# Shaping a minibinder against the ribonuclease P protein

The surface this binder covers is a beta sheet with exposed hydrophobic side chains, bordered by helices and loops that carry arginines and lysines. It belongs to the ribonuclease P protein component from Chloroflexota. The 76-residue minibinder pairs its third strand with the sheet's edge and lays its second helix across the face.

Target sequence: MQKNFRLTKSSDFADIRKHGKAWSNEDLTLIVKSSNLDMQPISRFGFIVSKKVGNAVVRNRCKRHMRESIKQFAIRKGYDLVFIARPSIANKNHEEIINSMHKLLYSAKLVKC

Starting binder: EEKEKEFEIPKELAEILKDKFGKPIDVTGKMTKVGNFYDIEFFFPEGLSEESEEFIEKFLASFIASNFEAALKELQ

Backbone model:
């Protein structure tokens, strides 16, 4: 069934928030939704980095670090995850980004430890 | 392997933002898909507060997380 996502009123906006849960720390916001896929339960990852984080070089570095970091976790399958970078992430090294992402994934119960 | 795609937000979402902020919010974006990874950038009009931009990012992120495939179709 093809289904366009429709938002017709402010209560629909609130419903989107009810269907996705969010966790935040200094560096990131994580939004999680069960993907509920019928064919193959896979997880998908979105990384949002706006120009507030820095110039293109800084933003590309942050995106690379987040993608590399995500590969180090044994993340539960069947979820759609979106990480939103906050400006402070620009001052973080790879290890700090791993730790920051881990805290959110653990709080969201997407990793065992 | 995957191509970079520039987009405007779907008109339904733009209308919700217009209702919320009392004015049109001209947000555009750029998305790159590689496998199951999606790199996303939003470009906001001048004059928005940091709080407003953060709200819009979370709003759009919630839409994307609700159904990546449907969201990709709507973001074109």
């Amino acid at each position: 069934m093809q289904k366009n996502f429709r938002l017709t009123k402010s209560s629909d906006f609130a419903d989107i928030r009810k269907h996705g849960k969010a966790w935040s720390n200094e560096d990131l916001t994580l939004i999680v939704k069960s993907s509920n896929l019928d064919m193959q339960p896979i997880s998908r990852f979105g990384f949002i980095v706006s120009k507030k984080v820095g110039n293109a070089v800084v933003r590309n570095r942050c995106k690379r670090h987040m993608r590399e970091s995500i590969k180090q976790f044994a993340i539960r399958k069947g979820y759609d995850l979106v990480f939103i970078a906050r400006p402070s992430i620009a001052n973080k090294n790879h290890e700090e980004i791993i730790n920051s992402m881990h805290k959110l994934l653990y709080s969201a119960k997407l990793v065992k430890c | 392997e995957e191509k970079e795609k520039e987009f405007e937000i779907p008109k339904e979402l733009a209308e919700i933002l217009k209702d919320k902020f009392g004015k049109p919010i001209d947000v555009t974006g750029k998305m790159t898909k590689v496998g199951n990874f999606y790199d996303i950038e939003f470009f906001f009009p001048e004059g928005l507060s940091e709080e407003s931009e953060e709200f819009i990012e979370k709003f759009l992120a919630s839409f994307i997380a609700s159904n990546f495939e449907a969201a990709l179709k709507e973001l074109q």

Nothing here is measured: structures and binding effects alike are computational predictions. Each step applies mutations to the reference, the best binder so far, and they carry forward only if the result replaces it. Residues belong to the binder unless identified as the target's.

## Step 1: F37N, E69D, K73R

Problem: What happens with F37N in strand 3, plus E69D and K73R in helix 2?

Solution: The modelled interaction gets weaker. F37 lies against target F45, F47, R67, I70 and K71, but the smaller, polar asparagine no longer reaches the last two, probably leaving a greasy patch poorly covered. D69 keeps the salt bridge to target R44, and R73 finds no lasting partner.

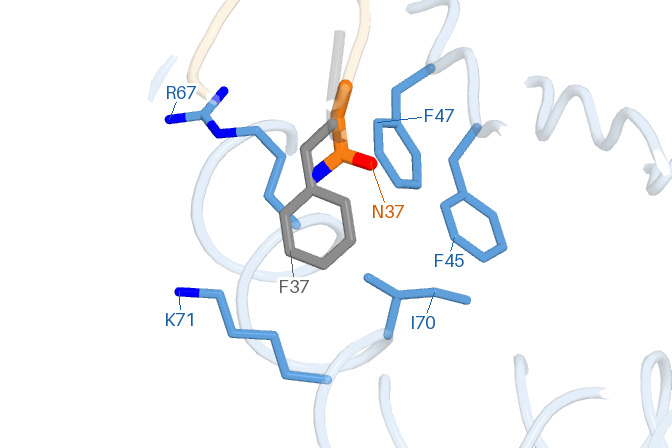
F37N, with the old side chain gray, the new one orange, and target residues including F45, F47 and I70 blue. Dashes in these pictures mark polar contacts in a single prediction; the text goes by what most predictions agree on, which may be fewer bonds.

## Step 2: S52D, K58I, A65L

Problem: How does helix 2 respond to S52D, K58I and A65L?

Solution: The modelled interaction gets stronger, and all three mutations enter the reference. K58 and A65 only graze the sheet, whereas I58 rests on target T29, I31 and I84, and L65 settles among target I31, V32, K33, D80, L81 and V82. D52 stays clear of the target. Better hydrophobic coverage is the likely cause, though no mutation is tested alone.

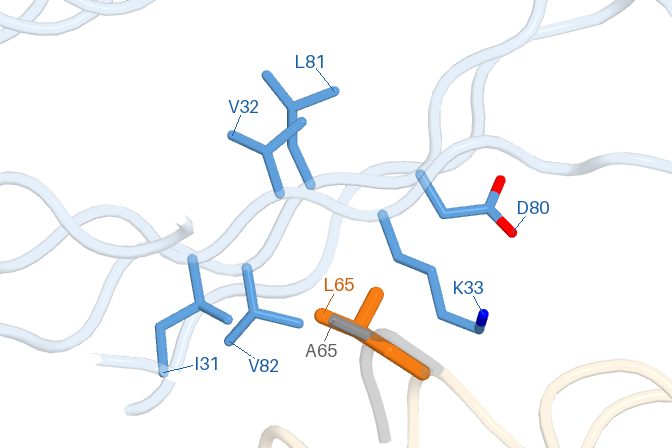
A65L among target I31, V32, K33, D80, L81 and V82.

## Step 3: F7M, Y38R, A61P

Problem: What follows from F7M in strand 1, Y38R in strand 3 and A61P in helix 2?

Solution: A far weaker modelled interaction, with no reliable placement of the binder. In the reference, Y38 pairs its backbone with target F45 and F47, A61 touches target V82, and F7 has no regular contact. Proline may disrupt the helix, and arginine may be repelled by target R44.

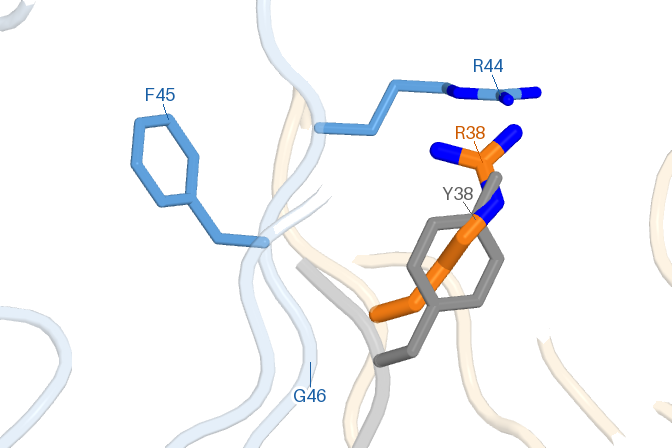
Y38R beside target R44, F45 and G46.

## Step 4: N36F, D39N, E54Y

Problem: Where do the loop mutation N36F, the strand mutation D39N and the helix mutation E54Y lead?

Solution: To a weaker modelled interaction. N39 gives up the salt bridge to target R67, and Y54 the one to target R86. F36 adds contact with target I42 and Y54 hydrogen bonds to target T29, but the binder shifts, and these additions apparently cannot replace the charge pairs.

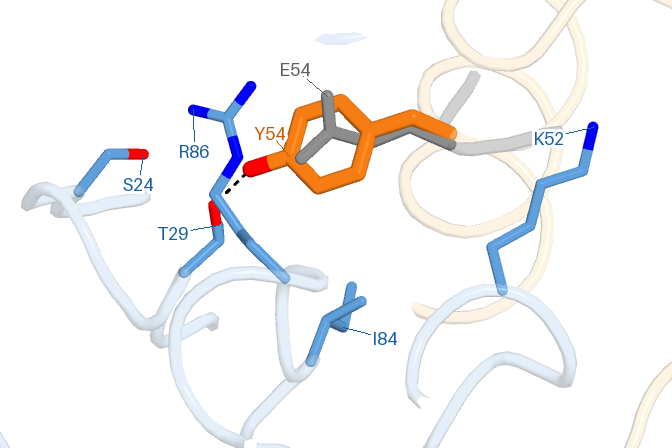
E54Y near target T29, I84 and R86.

## Step 5: D39E, E41R, F68Y

Problem: What do D39E and E41R in strand 3 do alongside F68Y in helix 2?

Solution: They make the modelled interaction much weaker. E41 pairs with target R59 and K63, while R41 engages neither, as expected of a positive side chain facing a positive patch. E39 bridges to target K63 and R67, and Y68 keeps target R44 but loses target D80. The charge reversal is the leading suspect.

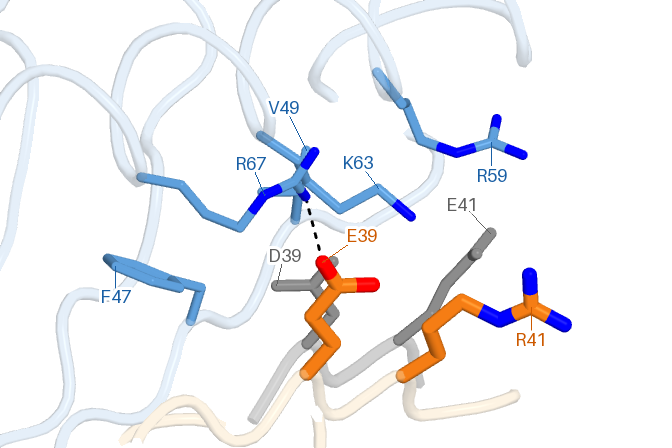
D39E and E41R with target R59, K63 and R67.

## Step 6: N36D, E54K, L65D

Problem: How does the binder fare with the charge changes N36D, E54K and L65D?

Solution: Its modelled interaction weakens sharply. D36 loses the backbone hydrogen bond to target F45, and K54 puts a like charge beside target R86 where a salt bridge had been. D65 pairs with target K33, but surrenders most of leucine's packing and sits near the acidic target D80. The binder shifts, and any of these changes could contribute.

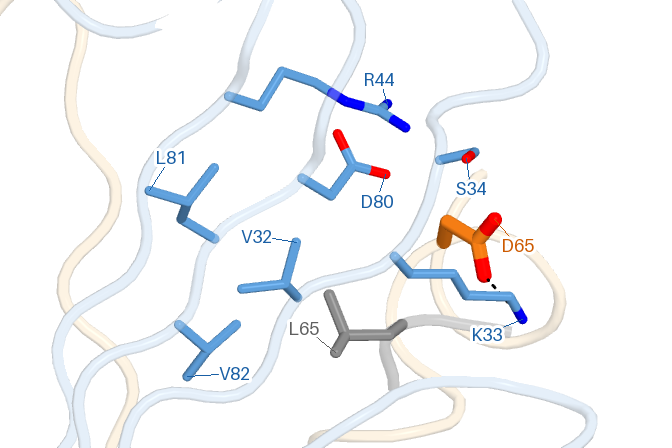
L65D with target K33, D80 and V82.

## Step 7: F59M, F63Y, F68L

Problem: What if helix 2 exchanges phenylalanines through F59M, F63Y and F68L?

Solution: The modelled interaction is about unchanged, so the reference stays. M59 retains target F13 and adds target I16, Y63 is as unengaged as F63, and L68 keeps contact with target R44 and D80. Aromatic rings seem dispensable at positions 59 and 68.

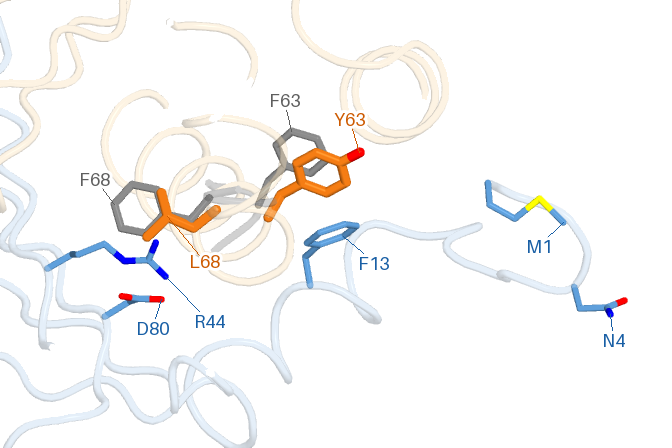
F68L and F63Y with target F13, R44 and D80.

## Step 8: I16E, E41V, E57P

Problem: What comes of I16E in helix 1, E41V in strand 3 and E57P in helix 2?

Solution: The modelled interaction becomes far weaker. E16 abandons isoleucine's contacts with target K9, S10 and F13. V41 touches target K63 but cannot form salt bridges. P57 loses the hydrogen bond to target S50 and the salt bridge to target K52, and may distort the helix. The binder moves, with losses too widespread to single out one cause.

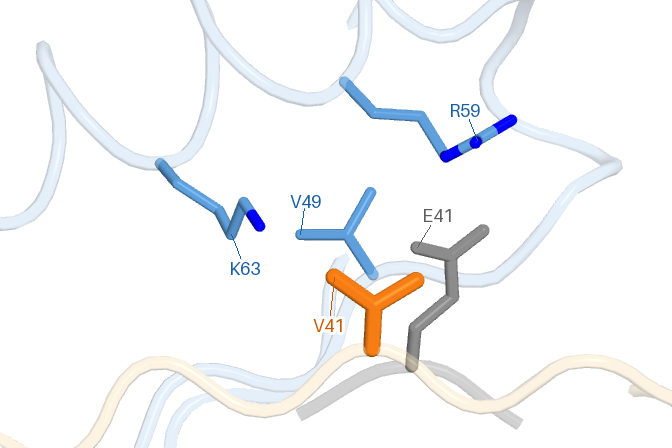
E41V near target V49, R59 and K63.

## Step 9: I40V, I58D, A61Y

Problem: How does I40V in strand 3 combine with I58D and A61Y in helix 2?

Solution: The result is a much weaker modelled interaction and no trustworthy pose. In the reference, I40 lies on target I48, I58 on target T29, I31 and I84, and A61 on target V82. Aspartate would plausibly be costly to bury there, and tyrosine may not fit alanine's space.

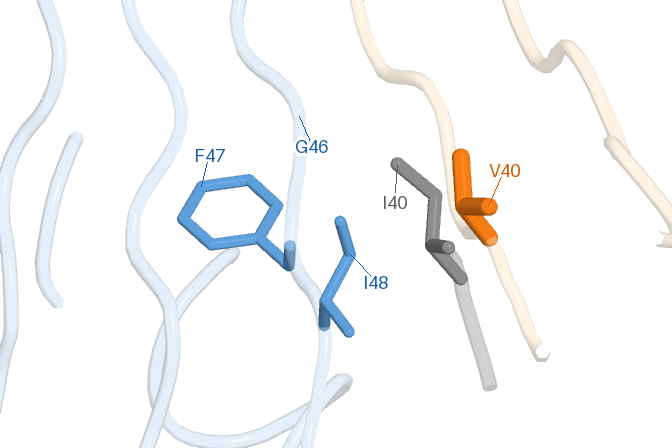
I40V beside target G46, F47 and I48.

## Step 10: N36D, E57V, F68Y

Problem: What is the effect of N36D in the loop with E57V and F68Y in helix 2?

Solution: A large weakening of the modelled interaction. V57 still touches target I48 and I84, but cannot reproduce glutamate's polar bonds to target S50 and K52. D36 and Y68 both disengage as the binder shifts, suggesting that the remaining packing does not compensate.

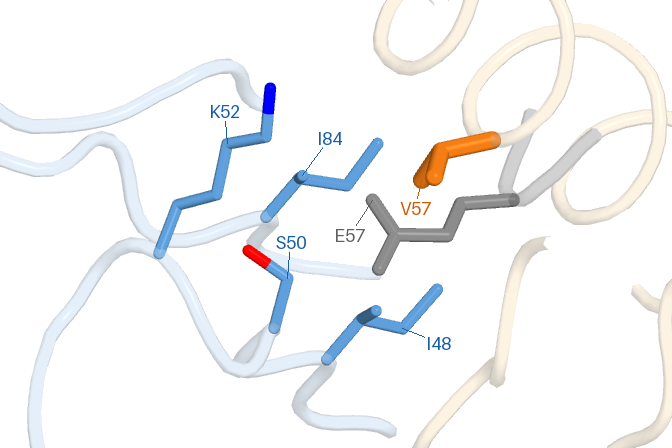
E57V with target I48, S50, K52 and I84.

## Step 11: D39E, E53R, E57Q

Problem: What happens when acidic residues change through D39E, E53R and E57Q?

Solution: The modelled interaction loses strength. E39 preserves the bridge to target R67. On helix 2, however, Q57 keeps only target I84, and R53 brings a positive charge against target K52. That lysine trades an acidic partner for a basic neighbour, a likely penalty.

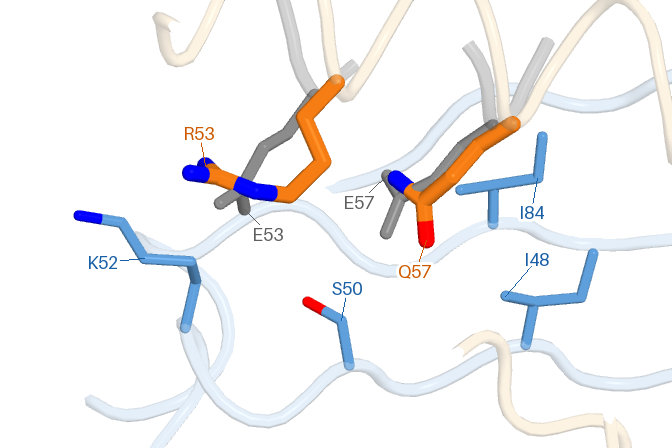
E57Q and E53R near target I48, S50, K52 and I84.

## Step 12: N36D, L65I, F68Y

Problem: How does the isomer swap L65I perform with N36D and F68Y?

Solution: The modelled interaction comes out weaker. I65 misses target V32 and L81, perhaps because it branches closer to the backbone than leucine. D36 again loses the bond to target F45. Y68 gains a hydrogen bond to the backbone of target G46 but leaves target D80.

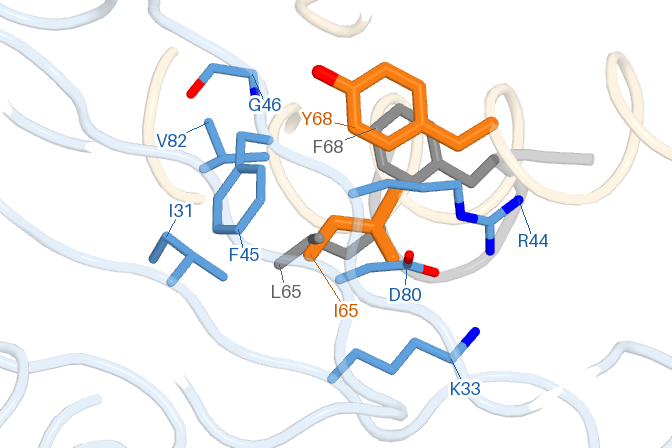
L65I and F68Y with target I31, R44, G46, D80 and V82.

## Step 13: F7V, E50M, F63Q

Problem: What do F7V in strand 1 and E50M and F63Q in helix 2 bring?

Solution: A weaker modelled interaction. V7 remains off the target, M50 merely brushes target K52 and P87 as glutamate does, and Q63 gains a hydrogen bond to target H19. These contacts do not explain the decline.

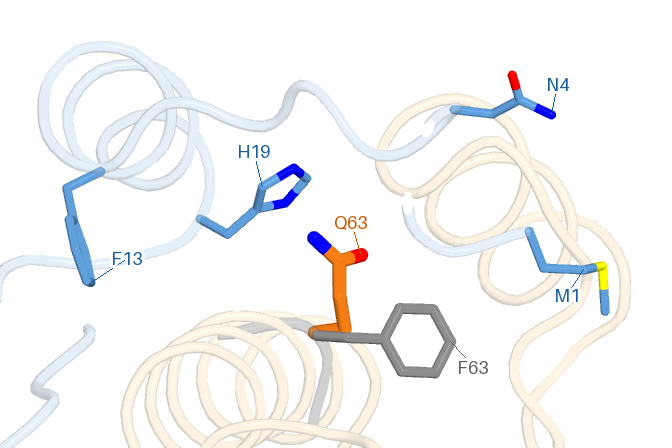
F63Q near target F13 and H19.

## Step 14: V34E, F68L, E69D

Problem: Where does V34E in strand 2 lead when joined by F68L and E69D?

Solution: The modelled interaction grows stronger, and this design becomes the reference. Unlike the idle valine, E34 forms a salt bridge with target R67. D69 bridges to target R44, which E69 only skims in the previous reference, and L68 maintains phenylalanine's contacts. The binder shifts, letting Y38 lie against target F45 and G46 and hydrogen bond to the backbone of target L81, while I40 loses its backbone bond to target V49.

The new charge pairs probably help, but credit cannot be divided: E69D also appears in the weaker design of step 1.

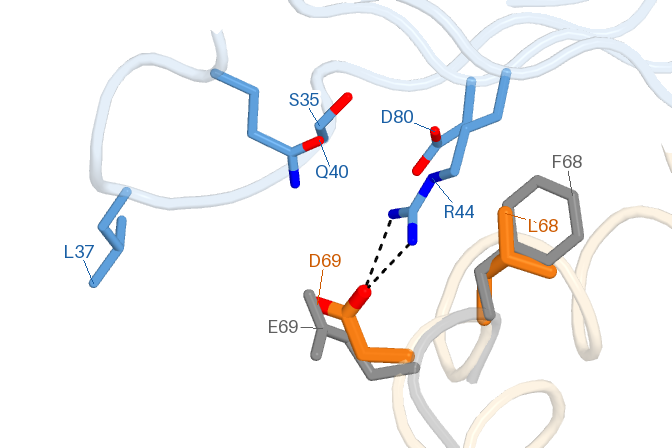
F68L and E69D with target R44 and D80.

## Step 15: E34S, F37Y, F63L

Problem: How do E34S and F37Y in the strands work with F63L in helix 2?

Solution: Together they weaken the modelled interaction. S34 drops the bridge to target R67, Y37 keeps phenylalanine's partners, and L63 picks up target L7 and I16. This fits a useful role for E34, although tyrosine's added hydroxyl could also carry a cost.

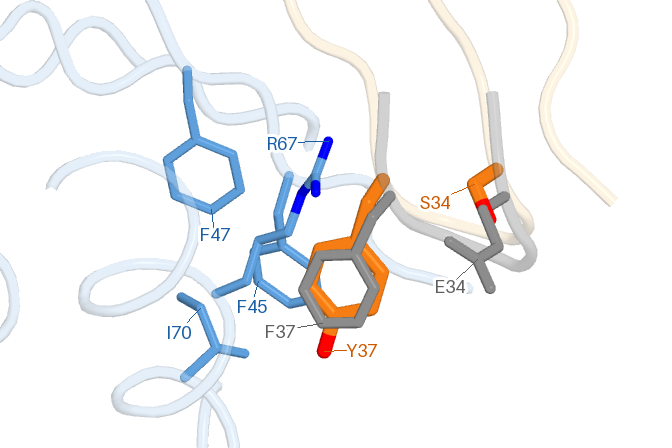
F37Y and E34S with target F45, F47, R67 and I70.

## Step 16: F43N, E50D, S66M

Problem: What results from F43N in strand 3 with E50D and S66M in helix 2?

Solution: The modelled interaction holds roughly level, and the reference is retained. N43 replaces packing against target K51 with a hydrogen bond, D50 bridges to target K52, and M66 reaches target I16 and H19. The extra contacts bring no evident gain, possibly because exposed polar bonds compete with water.

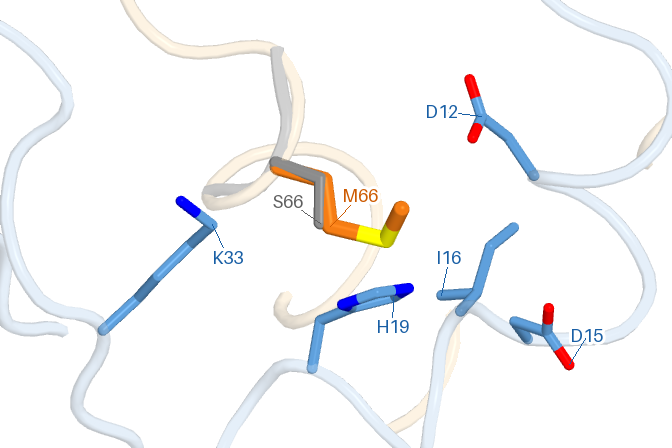
S66M near target I16 and H19, with the old binder laid onto the new pose.

## Step 17: Y38L, F55Y, E57D

Problem: What does Y38L in strand 3 do in company with F55Y and E57D?

Solution: The modelled interaction turns weaker. L38 preserves the backbone pairing but loses tyrosine's contacts with target R44, F45 and G46 and its hydrogen bond to target L81. D57 gains a bridge to target K52 and position 55 stays unengaged, so the missing tyrosine side chain is the likeliest explanation.

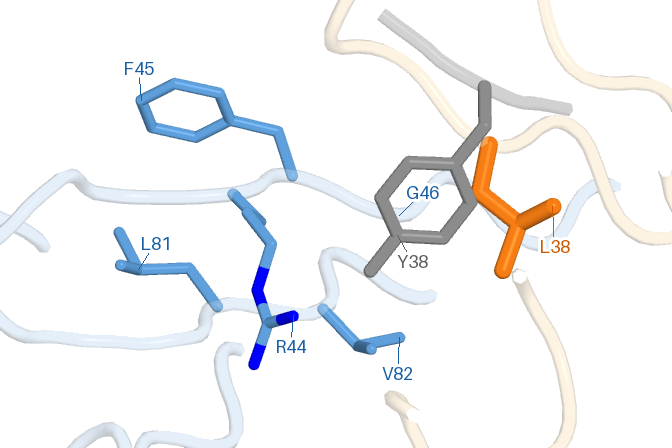
Y38L among target R44, F45, G46 and L81.

## Step 18: E50K, E53K, L65D

Problem: How does helix 2 take E50K, E53K and L65D?

Solution: The modelled interaction gets far weaker. D65 loses leucine's hold on target I31, V32 and V82 and sits by the like-charged target D80, echoing step 6. Neither lysine keeps the glutamates' faint contact with target K52, and the binder shifts. Lost packing and charge repulsion probably act together.

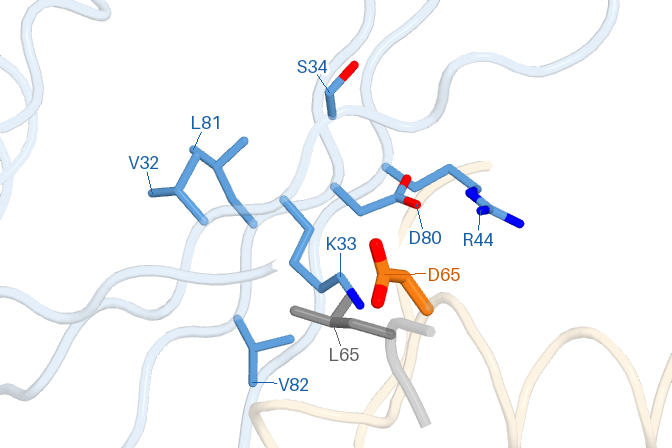
L65D beside target V32, K33, D80 and V82.

## The resulting design

The best design comes from step 14 and carries V34E, S52D, K58I, A65L, F68L and E69D. Its modelled interaction is far stronger than the starting binder's, and its interface is predicted with confidence.

Final binder: EEKEKEFEIPKELAEILKDKFGKPIDVTGKMTKEGNFYDIEFFFPEGLSEEDEEFIEIFLASFILSNLDAALKELQ

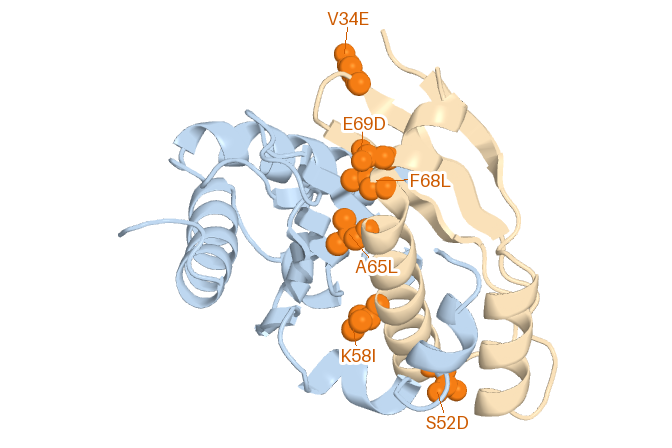
The whole final complex, with the target pale blue, the binder pale orange, and side chains that differ from the start as orange spheres.

## What this target wants from a binder

The predictions favor an edge strand whose backbone pairs with target F45 and F47 through N36, Y38 and I40, with aromatic side chains at 37 and 38 and hydrophobic ones at 40 and 42. Across the sheet's face, they favor a helix offering isoleucine at 58, a small residue at 61 and leucine at 65. Leucine suffices at 68.

Around that core, the predictions favor acids facing the target's basic rim: E34 and D39 for target R67, E41 for target R59, E54 for target R86, and D69 for target R44. Glutamate is also worth keeping at 57, where every replacement accompanies weaker predicted binding.

Because mutations come in groups, the warnings are inferences. The models suggest avoiding proline within helix 2, aspartate at 36, 58 or 65, tyrosine at 61 or 68, and positive charges opposite the target's arginines and lysines.